Side-chain replacements in a nanobody against a Bacteroidota DUF6984 domain-containing protein

Target sequence: MAERREVREEELVLVKHLIQLGGENPSDFELPMMVDDYENAVMGSINFTEPEKSPYKGDIVQVVYRDVDRVPVVITLTKNENNEILDMDFWKKDFSKLQQYPKPEDVQIFNNNGLV

Starting nanobody: QVQLVESGGGLVQAGGSLRLSCAVSGRTSSVRAMGWFRQAPGKEREFVAGISSDGIPSYVADSAKGRFTISRDNAKNSVYLQMDSLKPEDTALYYCAATYGRSLEAVAQEEGNDYWGQGTQVTVSS

Here is the predicted structure of the unmutated complex.
């Protein structure tokens, strides 16, 4: 069972940036100050809203950056059926530990074609 | 409630190919990520490949990298594992798994999956 913790400043800044990149307004979302890490997660994923309370509805945006070890990391911001931010999911291509959390200027919109 | 049904297993000669399918039914919009695991006789179940529900991020374990491809067809509510260049070591019972509210990182962990299929046998002869 994941333990809830206070959201980090770098996480909050990134979430707001991703909402804007997804074409939405950060002020339209009530961002929780407490988040959960995934069990045994090391890639940086966090859960803002308990999944059991309201199901996943869809993605707000997907972005990509390269970690300091040059491995691509895809980040997906999602929302639930109540239009609350559900999670910010990190996929580091080799599943290794995230080494450096991205700044907003490091990410760009992810296009599914061509990146594996 | 989500149900997972695997198909496409069978007997194949080494170097051959098989395509496994996992049909998903029930509350499919709640599934965040899906994956394939396998269990050879006398071994623990191990992660093979995973794909997010939106189909964009995917990962294939090192033992199958370059040989297996995971894909998703949302119109058919199905996830596929294309297995090429099969080896006798790939012989195992293959399970489809799915997770709510969690992502690709969670599906790669056996404990991170909420639903499992019954499994489909893959046997690779030399």
């Amino acid at each position: 069972m994941a333990e809830r913790r206070e959201v980090r400043e770098e996480e909050l800044v990134l979430v707001k940036h991703l909402i804007q990149l997804g074409g939405e307004n950060p002020s339209d979302f009530e961002l929780p100050m407490m988040v959960d890490d995934y069990e045994n997660a090391v890639m940086g994923s966090i859960n803002f809203t308990e999944p059991e309370k309201s199901p996943y509805k869809g993605d707000i945006v997907q972005v990509v950056y390269r970690d300091v070890d040059r491995v691509p990391v895809v980040i997906t911001l999602t929302k639930n059926e109540n239009n609350e931010i559900l999670d910010m999911d990190f996929w580091k291509k080799d599943f290794s530990k995230l080494q450096q959390y991205p700044k907003p200027e490091d990410v760009q919109i992810f296009n599914n074609n061509g990146l594996v | 409630q989500v149900q997972l049904v695997e198909s496409g297993g069978g007997l194949v000669q080494a170097g051959g190919s098989l395509r496994l399918s996992c049909a998903v039914s029930g509350r499919t919009s709640s599934v965040r990520a899906m994956g394939w695991f396998r269990q050879a006789p006398g071994k623990e179940r191990e992660f093979v490949a995973g794909i997010s529900s939106d189909g964009i991020p995917s990962y294939v374990a090192d033992s199958a990298k370059g040989r297996f491809t995971i894909s998703r067809d949302n119109a058919k509510n199905s996830v596929y594992l294309q297995m090429d260049s099969l080896k006798p070591e790939d012989t195992a019972l293959y399970y489809c798994a799915a997770t709510y509210g969690r992502s690709l990182e969670a599906v790669a962990q056996e404990e991170g999956n909420d639903y499992w299929g019954q499994g489909t046998q893959v046997t690779v002869s030399s």

The target site combines strand residues, including V74, W91 and the acidic D87 and D89, with loops bearing Y38, Y56 and F95. All three of the binder's CDR loops reach it. Numbering is sequential along each chain, not by an antibody scheme. All structures and outcomes here come from computation, and none from experiment.

Trial 1. Problem: Binder L104, in CDR3, lies against target W91 and F95. What follows from L to E at position 104? Solution: The replacement is predicted to be highly advantageous and gives the current lead. E104 rests against target W91 and D89 and forms a backbone hydrogen bond with D89, which binder S103 releases. Binder S52 gains target W91, and binder E105 gains target F95. These contacts may outweigh the cost of bringing two acids together.

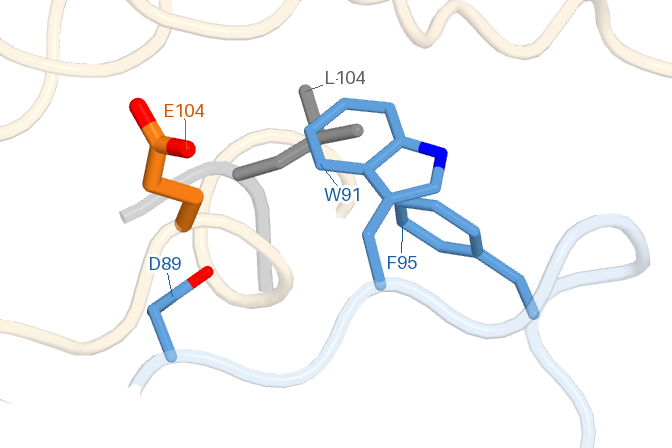
L to E at position 104 with target D89, W91 and F95; the old side chain is gray, the new one orange and target residues blue. Only one of the repeated predictions is pictured each time, with dashes for its possible hydrogen bonds; the text follows the consensus of the predictions, so the two can differ.

Trial 2. Problem: In CDR3, binder Y100 hydrogen-bonds to the backbone of target P51. How does Y to L at position 100 fare? Solution: It underperforms the current lead in silico by a wide margin. Leucine has no hydroxyl and finds no lasting partner, suggesting that the bond matters in this particular design.

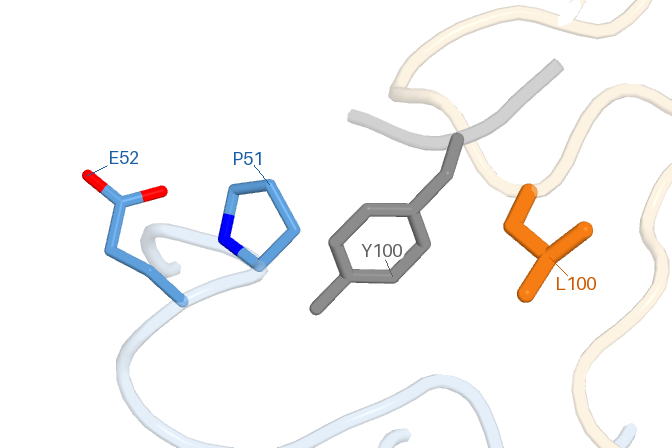
Y to L at position 100, with target P51 and E52.

Trial 3. Problem: Binder R32, in CDR1, lies against target Y56 and forms a salt bridge with D87, while binder G101, in CDR3, grazes target Y38 and P51. What do R to Q at position 32 and G to R at position 101 do together? Solution: They are predicted to destabilize the complex severely and are dropped. The binder cannot be placed reliably. Losing the salt bridge is a plausible cause, but this trial cannot separate the replacements.

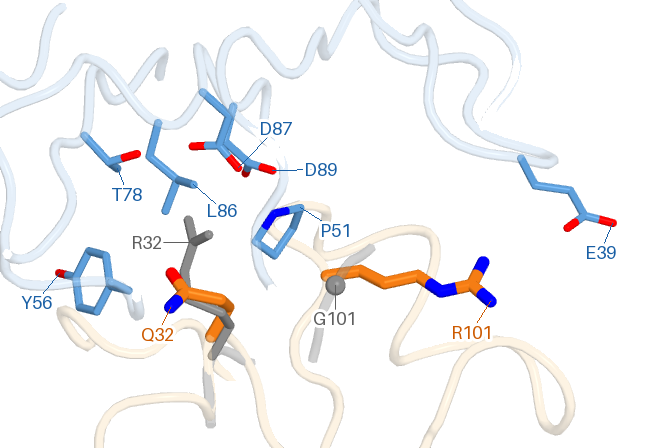
R to Q at position 32 and G to R at position 101, overlaid on the earlier pose, with target P51, Y56 and D87.

Trial 4. Problem: Binder G101 skims target Y38 and P51, and its CDR3 neighbor R102 just reaches target Y38. What comes of G to R at position 101 with R to L at position 102? Solution: The pair is predicted to be very damaging, so the current lead stays. No dependable model of the complex emerges, leaving no contacts to explain why.

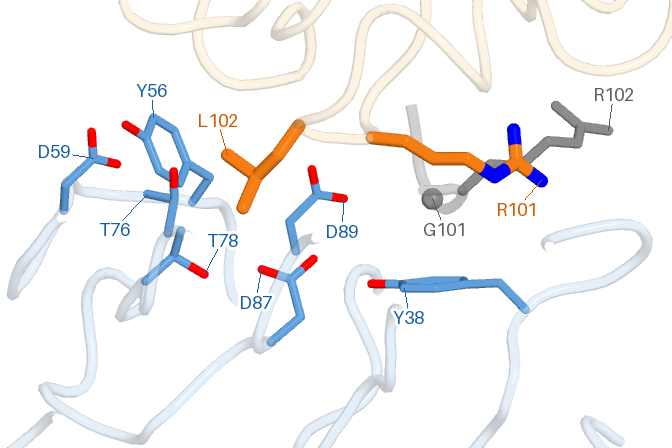
G to R at position 101 and R to L at position 102, overlaid on the earlier pose, with target Y38, Y56 and D87.

Trial 5. Problem: Binder R32 meets target Y56 and D87. What does R to Q at position 32 do alone? Solution: It greatly underperforms in silico and is discarded. The binder's placement is again uncertain. Glutamine is shorter and neutral, so the interface probably relies on arginine's charge reaching the target's acid.

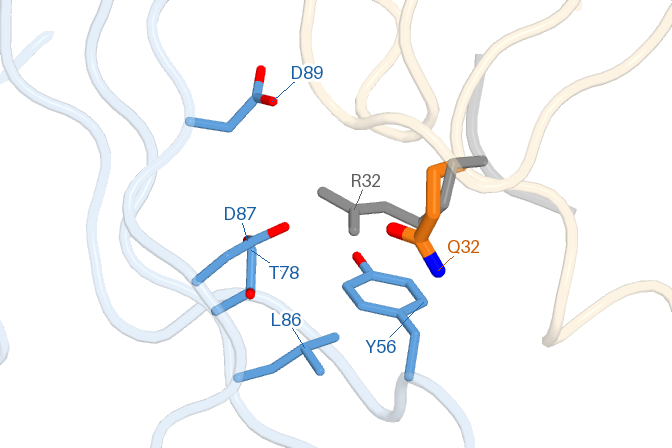
R to Q at position 32, overlaid on the earlier pose, with target Y56, D87 and D89.

Trial 6. Problem: Binder P57, in CDR2, sits against target V74 and W91, while binder G101 brushes target Y38 and P51. How does P to L at position 57 with G to R at position 101 compare? Solution: The pair is predicted to stabilize the complex, and both join the current lead. L57 keeps proline's partners and adds target F110. Binder R101 forms a salt bridge with target E52, as does binder R102 with target E39. Wider hydrophobic coverage and charge pairing may both help, but neither is isolated.

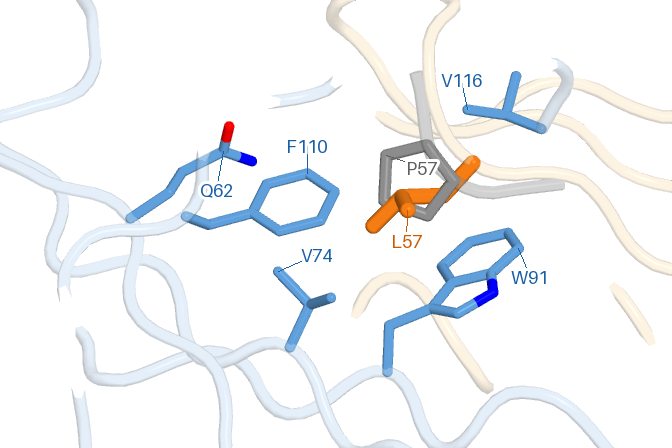
P to L at position 57, with target V74, W91 and F110.

Trial 7. Problem: Binder Y59, in CDR2, leans on target D94 and F95, and binder Y100 bonds to the target's P51 backbone. What about Y to V at position 59 with Y to I at position 100? Solution: They are predicted to be tolerated, about level with the current lead, which stays. V59 touches target W91 and F95, I100 has no settled contact, and binder D54 loses its hydrogen bond to target Q62. Gains and losses may cancel.

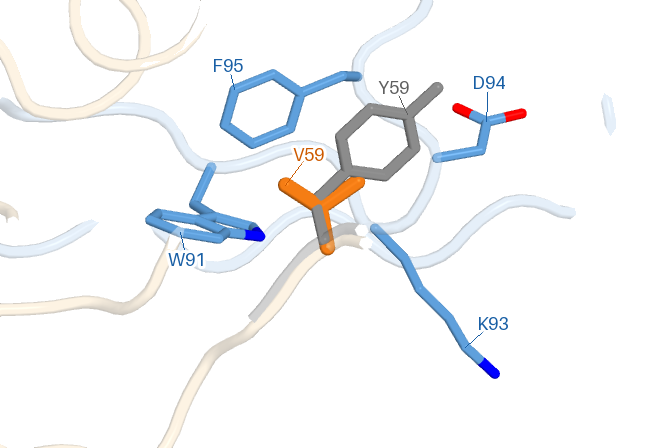
Y to V at position 59, with target W91, D94 and F95.

Trial 8. Problem: In CDR2, binder G50 scarcely meets target W91, while binder Y59 contacts target D94 and F95. What results from G to K at position 50 with Y to I at position 59? Solution: In silico the variant underperforms heavily and is set aside. Both new side chains touch target F95, but binder L57 loses target F110, and binder R32 loses a salt bridge it makes to target D89 in the current lead. A long, charged lysine may crowd the space glycine leaves, though it is not tested alone.

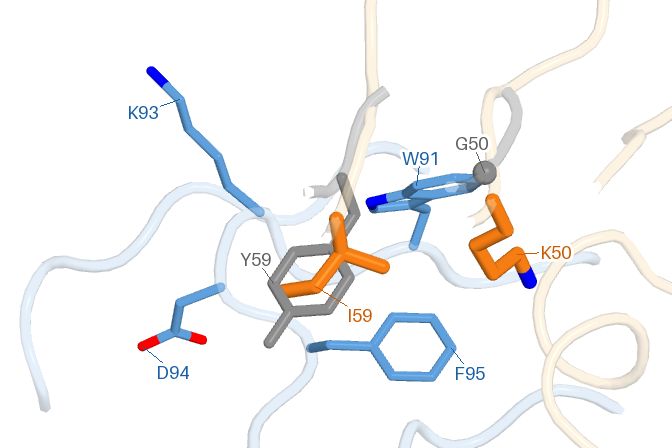
G to K at position 50 and Y to I at position 59, with target W91, D94 and F95.

Trial 9. Problem: Binder S103, in CDR3, rests on target Y38. What is the effect of S to K at position 103? Solution: It is predicted to be damaging and is not kept. K103 retains target Y38 and adds S45, but binder R32 loses its bridge to target D89, and binder D54 its bond to target Q62. The longer side chain seems to disturb polar contacts elsewhere.

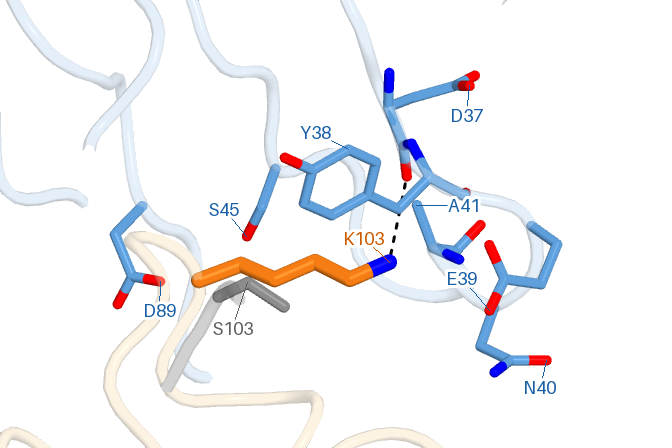
S to K at position 103, with target Y38, S45 and D89.

Trial 10. Problem: Binder L57 covers target V74, W91 and F110, and binder E104 engages target D89 and W91. How do L to N at position 57 and E to L at position 104 fare? Solution: They are predicted to destabilize the complex strongly, and neither is retained. The binder shifts, with N57 touching target W91 and hydrogen-bonding to D89, and L104 meeting target F95. Lost hydrophobic coverage and the reversal of trial 1 could both contribute.

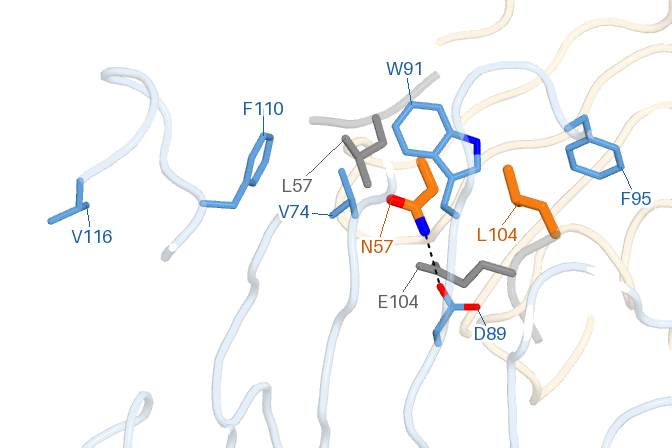
L to N at position 57 and E to L at position 104, with target V74, D89, W91 and F95.

Trial 11. Problem: Binder I51, in CDR2, grazes target W91, and binder R102 forms a salt bridge with target E39. What happens with I to F at position 51 and R to W at position 102? Solution: The variant greatly underperforms the current lead in silico. F51 holds no consistent contact, and W102 hydrogen-bonds to target D59 in place of the E39 pairing. Binder L57 also loses target F110. Added bulk or lost charge may be responsible.

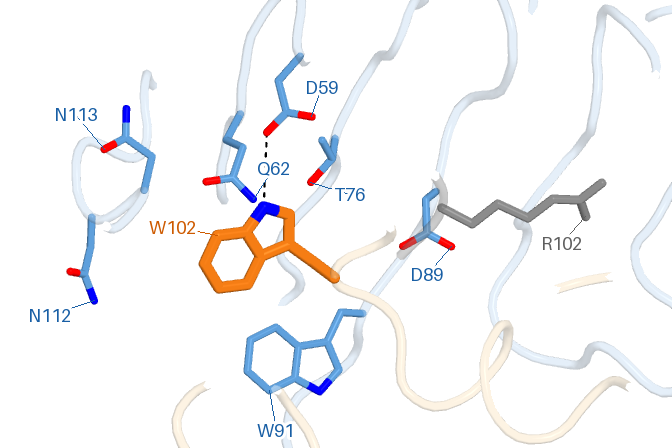
R to W at position 102, with the old binder overlaid on the new pose, and target D59, Q62 and W91.

Trial 12. Problem: In CDR2, binder I56 contacts target F110 and N112, and binder Y59 contacts target D94 and F95. What follows from I to T at position 56 with Y to L at position 59? Solution: The pair is predicted to be tolerated, with no clear change, and is not adopted. T56 keeps only target N112, while L59 keeps both of tyrosine's partners, suggesting that position 59 needs no aromatic ring.

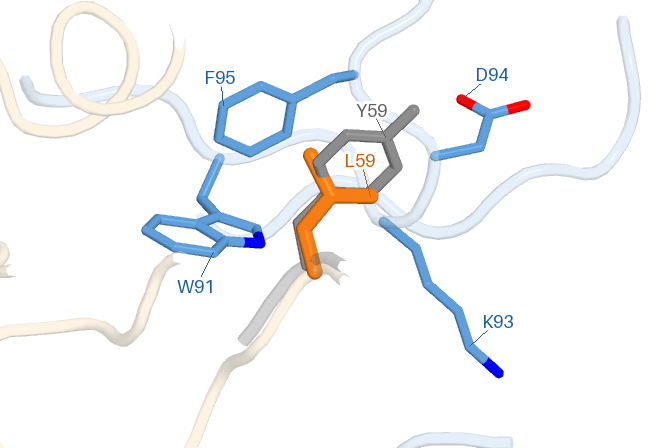
Y to L at position 59, with target W91, D94 and F95.

Trial 13. Problem: In CDR1, binder S29 skims target Y56 and E81, while binder R32 meets target Y56, D87 and D89. What do S to I at position 29 and R to W at position 32 bring? Solution: Together they are predicted to be highly damaging and are dropped. The binder sits differently, and neither new residue holds on to the target. As in trial 5, removing arginine's charge is a likely cause.

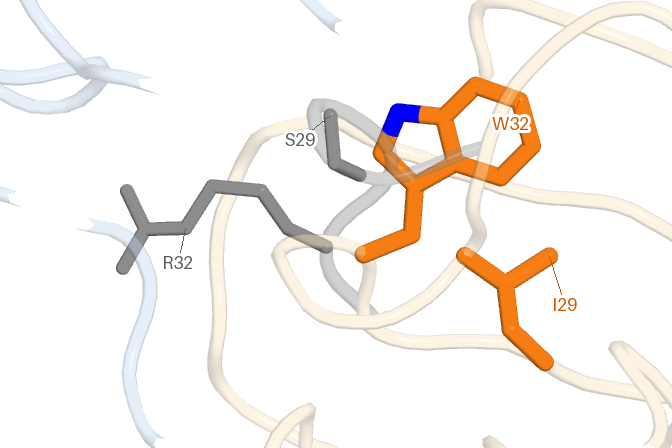
S to I at position 29 and R to W at position 32, with the old binder overlaid on the new pose.

Trial 14. Problem: Binder S30, in CDR1, brushes target P55, Y56 and E81, and binder Y59 lies against target D94 and F95. How does S to D at position 30 with Y to E at position 59 compare? Solution: It is predicted to destabilize the complex greatly, so the current lead stands. D30 stays peripheral, and E59 touches target F95 and pairs with K93, but binder R102 loses its bridge to target E39. Extra negative charge may suit this acid-rich site poorly at these positions.

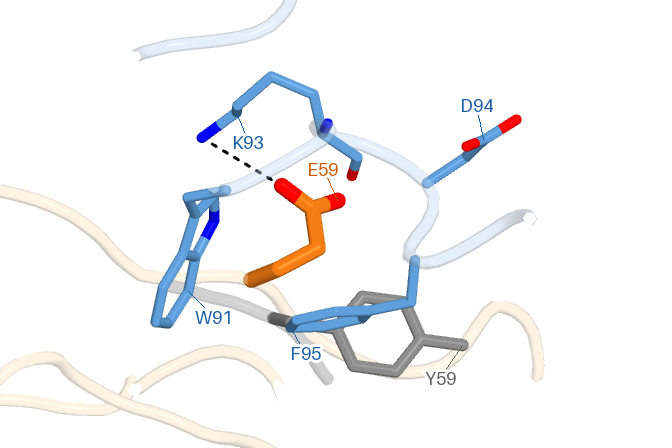
Y to E at position 59, with target K93, D94 and F95.

Trial 15. Problem: Binder Y59 touches target D94 and F95, and binder Y100 bonds to the target's P51 backbone. What comes of Y to I at position 59 with Y to L at position 100? Solution: The pair outperforms the current lead in silico, and both are kept. I59 adds target W91 to tyrosine's partners, while L100 again has no lasting contact. Binder R102 gains target Y38, and binder R101 no longer lies against target E52. Isoleucine may fit the aromatic patch better, though its share is not isolated. The contrast with trial 2 suggests that the cost of losing Y100 depends on the surrounding sequence.

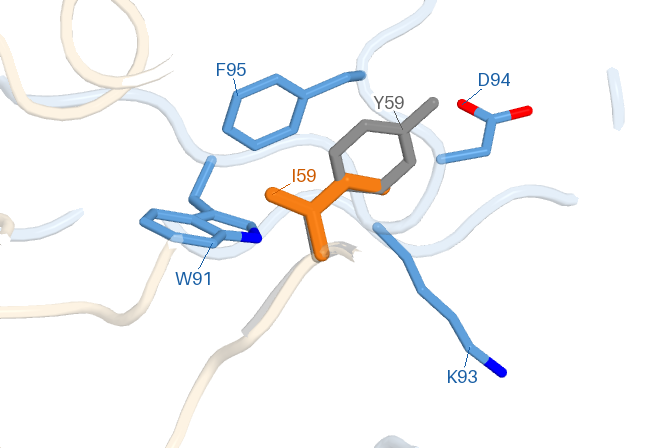
Y to I at position 59, with target W91, D94 and F95.

The best design comes from trial 15. It carries the new residues L57, I59, L100, R101 and E104, has a confidently modelled interface, and far outperforms the starting nanobody in silico.

Final sequence: QVQLVESGGGLVQAGGSLRLSCAVSGRTSSVRAMGWFRQAPGKEREFVAGISSDGILSIVADSAKGRFTISRDNAKNSVYLQMDSLKPEDTALYYCAATLRRSEEAVAQEEGNDYWGQGTQVTVSS

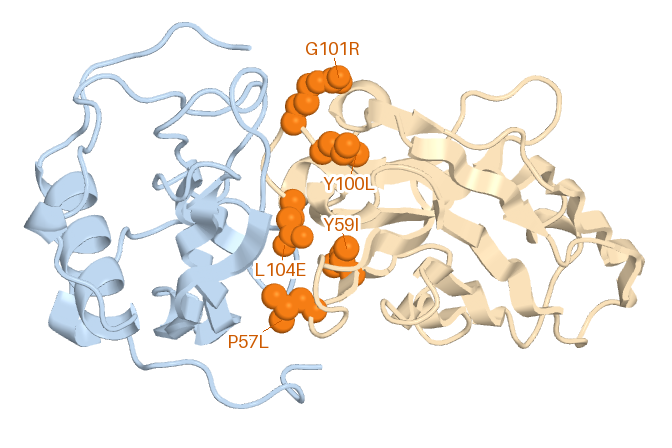
The whole final complex, with the target pale blue, the binder pale orange and side chains that differ from the start as orange spheres.

The predictions favor a binder that serves both the acidic and the hydrophobic parts of this site. Arginine at binder position 32 pairs with target D87 and D89. Glutamate is preferred to leucine at binder position 104, beside target D89 and W91, despite the like charge. Single replacements support both choices.

On the weaker evidence of paired replacements, the predictions favor leucine at 57 and isoleucine at 59 to cover target V74, W91, F95 and F110, and arginine at 102 beside target Y38 and E39. They argue against removing binder R32, putting lysine in place of serine at 103, or assuming that Y100 is dispensable in every background. Lysine at 50, large aromatics at 51 and 102, asparagine at 57 and acids at 30 and 59 are also disfavored, at least in the combinations tried.